Student: The target is a WbuC family cupin fold metalloprotein from unclassified Gammaproteobacteria, possibly just one domain of it: MNALLNHYLKSLLMKIKQETPEVYYITDHYALLKKNNFDQLVNLAFKSKRKRARYCAHQNKESDLHDMFEVFTNQTYMHPLKQKHKNYSFHIIQGCVDVYLFSDEGDLINIISLGDFESGKAFYFMPPKNTYRMLVTKTEFVLYHEATIGPFQKEDTLFAPWAPTETDMDGIKVFFSQLKEQVEKITAV

The starting design is a 63-residue minibinder: MTEAELEALVAELQAFLLRMFVGPDAPDDSAASPAQRRWFREAREDFRRYVRREVRKEERRRR

Predicted starting complex, target first:
């Protein structure tokens, strides 16, 4: 094996620690991301079972700033969720994504169309507090930056009880089938 | 170290970059963006300098 190559690669590549199959923490002294780091993140997303991946620029769940770069693919299903006490901001770096906003009862309220700077769509969005949201990727993948306050607490996130979990493949198909008419009503005007 | 040995290591670096940033089965960098291909070229040249430097350090230690 090439010890020189392995040592060089450690210095060339951004230092990361894998927390889960889809979540990576940047462990360099400071976080500096270039296009090639995002290309790697895209590859990680397509390889993962959940078809998503993220880099966390913050140190851990206890950090007071949570600053993340995430890829969803066109195959990603996100269980609709809301945050009780925290604002989240989204900045689209590459690709296009629709943000579905739902009532507490699961009725589709609105669809916010986002895209990268080159798309001419809105590229920044801060959703209303306490509103269920679901990101639906419109391009092969979407790469976005998101930020919120820490620390992370599980009780701050509510997953929609009216929507399927990410492992419920048949339920996901039914869910999107049931949404189709609501989507058409909103996008027709 | 010979030039052939150096270029074999450089080829291994390129194979790694292709798998990591282009795709696991990519045969070359044709699917990469122009900026990404430029970065690959820069990385290969930087690696050549790195290897030459490390070889000189090892030669000095053996004196």
């Amino acid at each position: 094996m090439n010890a020189l190559l392995n040592h060089y690669l450690k210095s060339l590549l951004m230092k990361i620690k894998q927390e889960t199959p889809e979540v990576y923490y940047i462990t360099d002294h400071y976080a500096l991301l270039k296009k090639n780091n995002f290309d790697q993140l895209v590859n990680l997303a397509f390889k993962s079972k959940r078809k998503r991946a993220r880099y966390c620029a913050h140190q851990n769940k206890e950090s007071d700033l949570h600053d993340m770069f995430e890829v969803f693919t066109n195959q990603t299903y996100m269980h609709p969720l809301k945050q009780k006490h925290k604002n989240y901001s989204f900045h689209i770096i590459q690709g296009c994504v629709d943000v579905y906003l739902f009532s507490d009862e699961g009725d589709l309220i609105n669809i916010i169309s986002l895209g990268d700077f080159e798309s001419g769509k809105a590229f920044y969005f801060m959703p209303p507090k306490n509103t269920y949201r679901m990101l639906v990727t419109k391009t092969e993948f979407v790469l976005y930056h998101e930020a919120t306050i820490g620390p992370f607490q599980k009780e701050d996130t509510l997953f929609a009880p009216w929507a399927p979990t990410e492992t419920d493949m048949d339920g996901i198909k039914v869910f999107f089938s049931q949404l189709k008419e609501q989507v058409e009503k909103i996008t027709a005007v | 170290m010979t030039e052939a040995e150096l270029e074999a290591l450089v080829a291994e670096l390129q194979a790694f970059l292709l798998r990591m940033f282009v795709g696991p089965d990519a045969p070359d960098d044709s699917a990469a963006s122009p900026a990404q291909r430029r970065w690959f070229r820069e990385a290969r040249e930087d690696f050549r300098r790195y290897v030459r430097r490390e070889v000189r350090k090892e030669e000095r230690r053996r004196r």

What is the site like?

Tutor: It includes a helical stretch near the target's N-terminus, with L4, L5, Y8, L9 and L12, another from D39 to K47, and nearby loop and strand residues such as N2, L13, E140 and F141. The starting binder has no reliable placement on the target. Every structure and every effect on binding here comes from computation, not experiment.

Student: The first round is F47->Y, in the binder's second helix. What happens?

Tutor: The predicted effect is negative, so the starting design remains the current lead. Tyrosine adds a polar hydroxyl to the ring, but neither version docks convincingly, so no particular contact can be blamed.

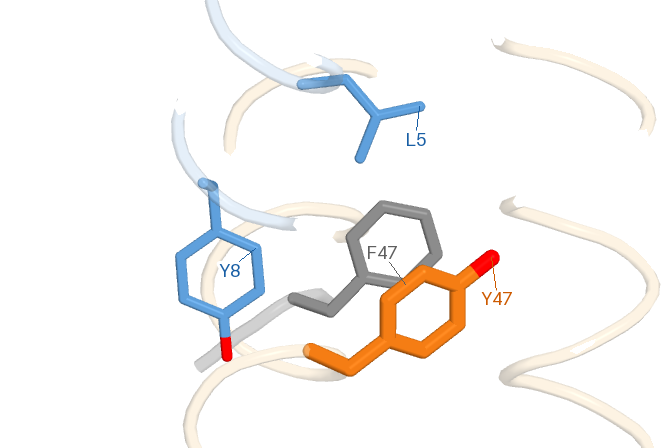
F47->Y near target L5 and Y8, with the old binder laid onto the new pose, the old side chain gray, the new one orange and target residues blue. These views use one predicted model apiece and draw its polar contacts as dashes; the description keeps to bonds found in a majority of the models.

Student: What about Q36->R, in the same helix?

Tutor: It ranks worse and is dropped. A neutral amide becomes a longer, positively charged side chain, though with the placement still uncertain, contacts cannot tell us why that costs anything.

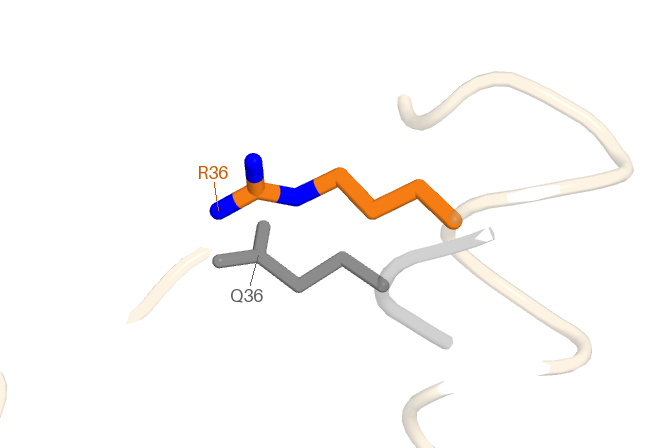
Q36->R, with the old binder laid onto the new pose and no target residue close enough to draw.

Student: And E12->R, in the first helix?

Tutor: That is predicted to be harmless, but it brings no gain and is not kept. Reversing the charge leaves the binder without a settled pose.

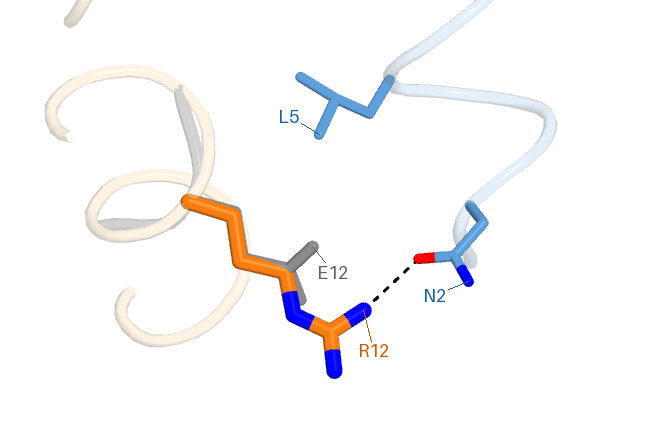
E12->R with target N2 and L5.

Student: How does E45->A fare?

Tutor: It ranks about the same, and the current lead stays. Alanine suits a helix like this second one, but it makes no consistent contact with the target, and the glutamate's charge seems to matter little in this background.

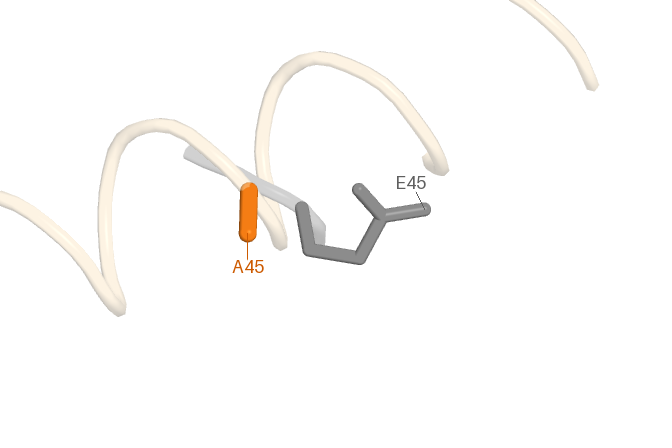
E45->A, with no target residue near enough to show.

Student: Next door is D46->S. What does that do?

Tutor: It is predicted to be harmful, so aspartate stays. Serine is shorter and uncharged, but both poses are too uncertain to say what is lost.

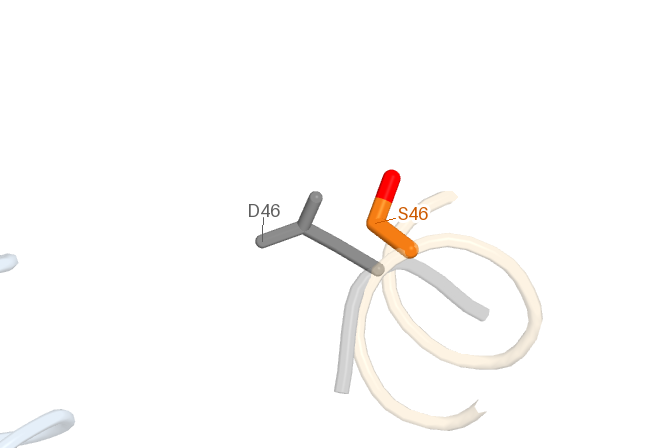
D46->S, with the old binder overlaid on the new pose and no target residue within drawing range.

Student: What happens with M20->R, in the first helix?

Tutor: The predicted effect is strongly positive, and this becomes the current lead. The binder now has a well-defined pose, in which its R20 makes a backbone hydrogen bond with target K47. Arginine's long, polar side chain may suit this spot better than methionine's hydrophobic one. Charge attraction to K47 cannot be the reason, since both are positive, and one hydrogen bond hardly explains so large a change.

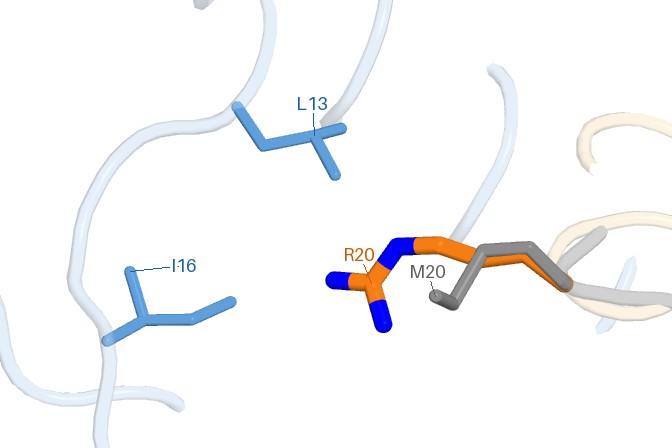
M20->R with target L13 and I16, the old binder laid onto the new pose.

Student: With R20 in place, how does L9->A do?

Tutor: It ranks far worse and is discarded. The binder's L9, in the first helix, only grazes target N2, yet with alanine the pose becomes unreliable. That light contact is a poor explanation, so the leucine may also help hold the binder's helices together.

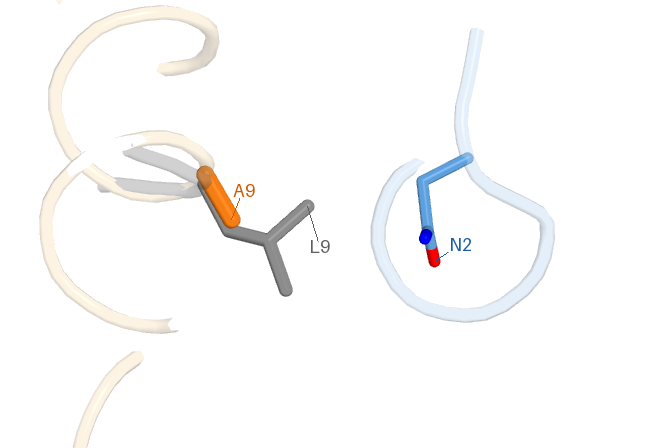
L9->A beside target N2, with the variant laid onto the earlier pose.

Student: And F40->G, in the second helix?

Tutor: It is predicted to destabilize the complex severely, so phenylalanine stays. The ring has only a glancing contact with target N43, but without it the docking is uncertain. Glycine removes hydrophobic bulk and makes a helix more flexible, and either could undermine the binder's shape.

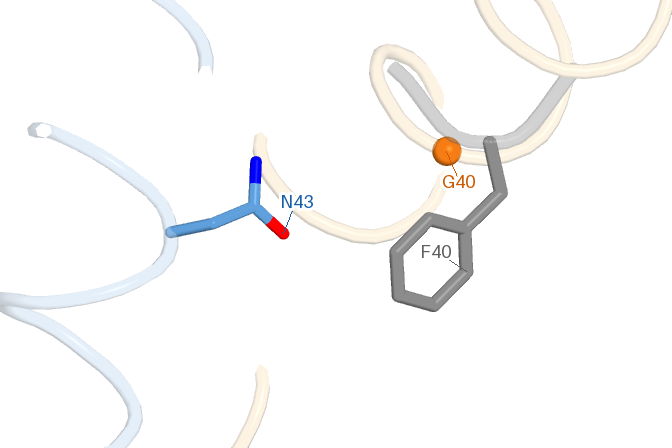
F40->G beside target N43, with the variant overlaid on the earlier pose.

Student: What about L9->K?

Tutor: The predicted effect is strongly negative, and the current lead is unchanged. Again the light touch on target N2 gives way to an uncertain pose. Lysine is long but charged, and alanine is nonpolar but small, so together they suggest that this position needs hydrophobic bulk.

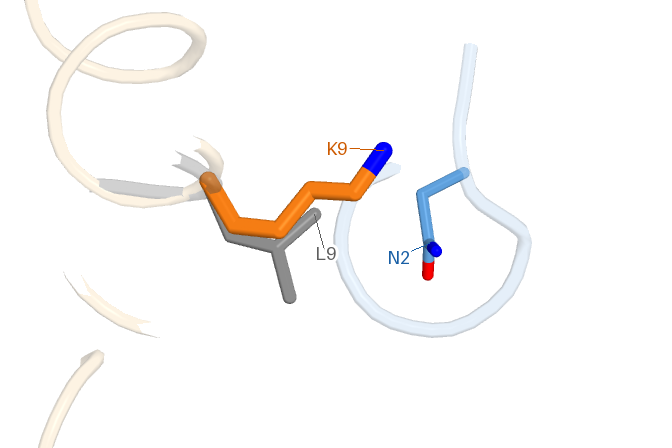
L9->K beside target N2, with the variant placed on the earlier pose.

Student: How about A35->V, near the start of the second helix?

Tutor: It is predicted to be helpful and joins R20 in the current lead. Alanine rests against target F46 and F141 and has a backbone hydrogen bond with E140. Valine keeps both aromatic contacts and packs against E140 in place of that bond. Elsewhere, binder W39 gains a hydrogen bond to target D39. The extra methyl groups plausibly fill this aromatic patch better, though the new bond may contribute too.

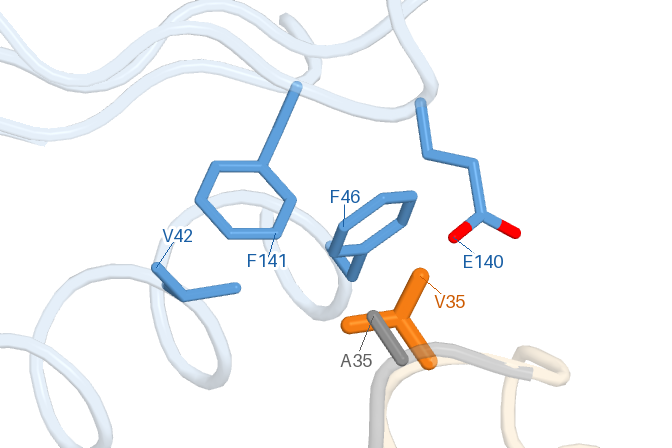
A35->V among target V42, F46, E140 and F141.

Student: What does L17->V do in the first helix?

Tutor: It ranks far worse, so leucine is retained. Leucine just brushes target L12, while the shorter valine has no lasting contact. Binder E12 comes to lie against target L5, but binder A43 loses its backbone hydrogen bond with target Y8. These distant changes suggest that the helices shift, perhaps because valine fills less space and is less comfortable in a helix.

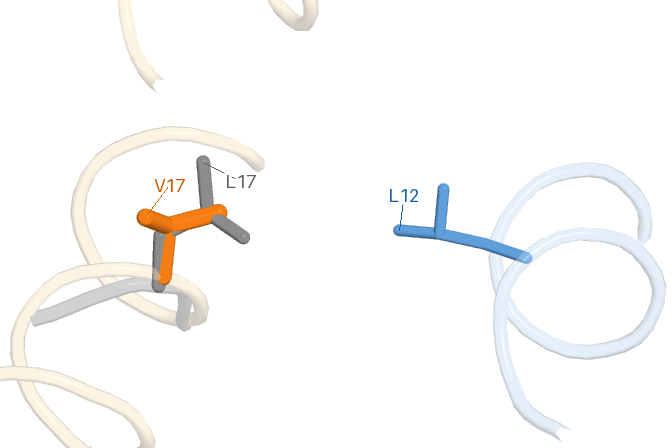
L17->V with target L12.

Student: And S33->T, in the loop between the helices?

Tutor: That is predicted to be very harmful, and it is set aside. Serine sits against target F46, whereas the threonine variant has no dependable pose. The hydroxyl is still there, so the added methyl may crowd the contact or disturb the turn into the second helix.

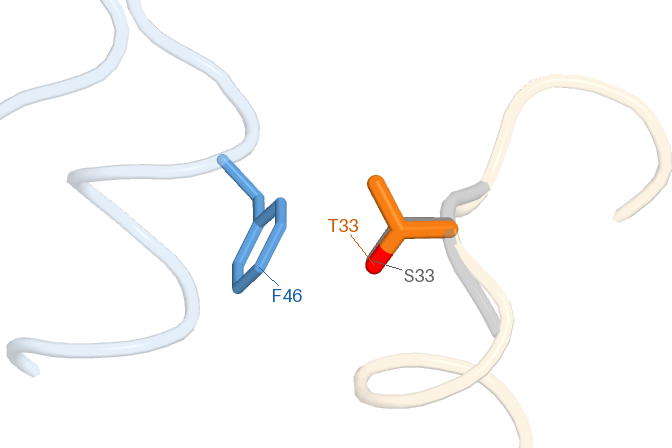
S33->T beside target F46, with the variant laid onto the earlier pose.

Student: What is the outcome of A43->V, in the second helix?

Tutor: It is predicted to stabilize the complex and is carried forward with R20 and V35. Alanine offers a backbone hydrogen bond with target Y8. Valine keeps it and adds packing against target Y8 and L12, although binder L13 loses its contact with Y8. The likely benefit is that a slightly larger nonpolar group reaches a hydrophobic surface that alanine leaves uncovered.

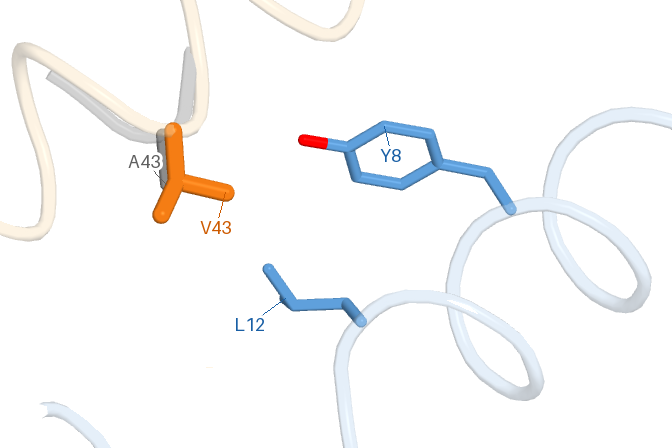
A43->V with target Y8 and L12.

Student: How does L13->Y turn out, in the binder's first helix?

Tutor: The predicted effect is sharply negative, so the current lead stands. The binder's leucine lies against target L5, a natural nonpolar pairing, and with tyrosine the placement is no longer trustworthy. A rigid ring with a polar tip may fit poorly between the helices.

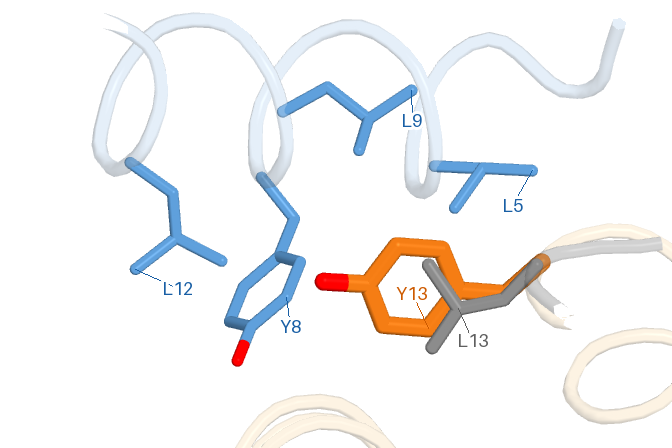
L13->Y among target L5, Y8, L9 and L12.

Student: Back in the loop, what about S33->I?

Tutor: It ranks far worse and is not adopted. Isoleucine still touches target F46, but binder Q36 loses both its packing on F46 and its hydrogen bond to the backbone of target N43, and binder F21 leaves target L44. New contacts, binder V35 with target V42 and binder W39 with target Q40, do not make up for this, and binder E42 ends up near target D39, another negative charge. Threonine and isoleucine both branch next to the backbone, so I infer that this spot has little tolerance for such bulk.

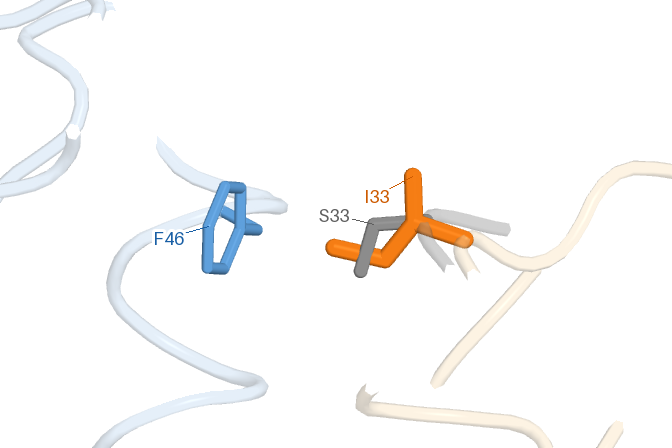
S33->I with target F46.

Student: And Q36->L?

Tutor: It is predicted to destabilize the complex greatly, so glutamine stays. Glutamine hydrogen bonds to the backbone of target N43 and packs against N43 and F46. Leucine cannot make that bond and holds no stable contact. Binder S33 and V35 also come away from target F46, and binder F21 from target L44. Since arginine ranks worse here too, albeit in an uncertain pose, glutamine's particular reach and neutral amide may anchor this region.

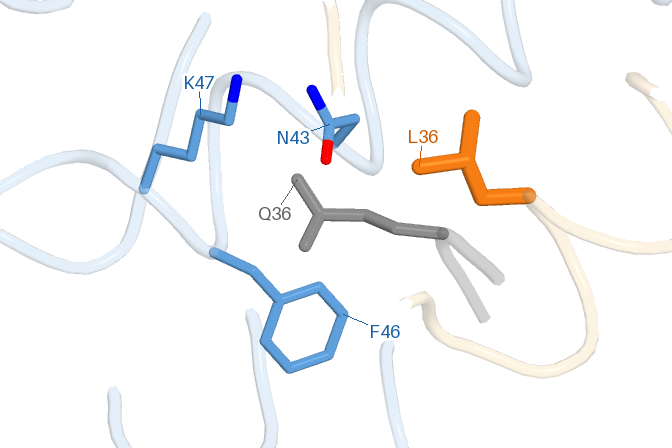
Q36->L with target N43, F46 and K47.

Student: What happens with V43->L?

Tutor: That ranks worse, and valine is kept. Leucine still meets target L12 but gives up the packing and backbone hydrogen bond with target Y8. Binder W39 gains contact with target Q40 while losing its contact with target L12 and its hydrogen bond to target D39. With alanine apparently too small, leucine seems too long, perhaps nudging the helix out of place.

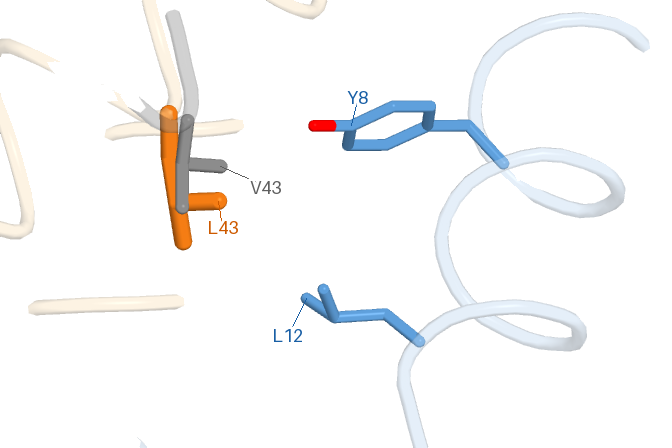
V43->L with target Y8 and L12.

Student: Which design is best overall?

Tutor: The one carrying M20->R + A35->V + A43->V. It ranks far better than the start and has a confidently predicted interface: MTEAELEALVAELQAFLLRRFVGPDAPDDSAASPVQRRWFREVREDFRRYVRREVRKEERRRR

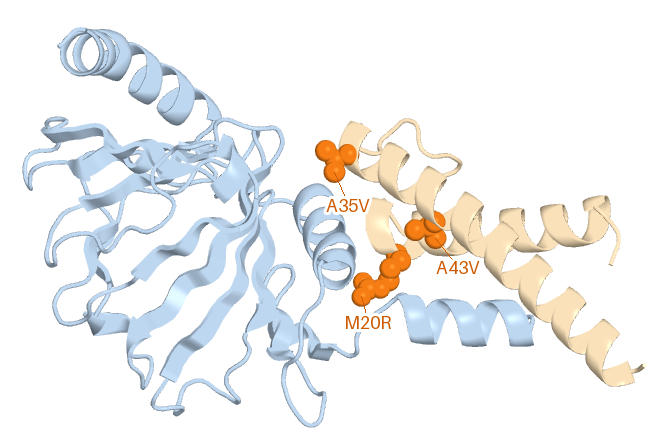
The whole final complex, with the target pale blue, the binder pale orange and side chains that differ from the start as orange spheres.

Student: So what does this target want from a binder?

Tutor: The predictions favor nonpolar cover for the target's N-terminal helix. Binder L13, F47 and Y50 pack on the face formed by target L4, L5 and Y8, and binder F16 meets target L9 and L13. A medium-sized valine at binder position 43 fits against target Y8 and L12, while binder D46 hydrogen bonds to Y8.

Around the target's D39 to K47 helix, they favor packing combined with well-placed polar groups. Binder F21 lies against target L13, Q40, N43 and L44, binder W39 bonds to target D39, and binder Q36 bonds to the backbone of target N43. Arginine is preferred to methionine at binder position 20, despite the like charge of target K47. Near target F46 and F141, the preference is for a small serine at binder position 33 and valine at 35, with binder R38 forming a salt bridge to target E140.

On the binder, the predictions argue against branched residues at 33, replacing the amide at 36, tyrosine at 13 and leucine at 43. They also disfavor shrinking L9, L17 or F40, or putting lysine at 9. Those three residues hardly touch the target, but they may maintain the shape that presents all the others.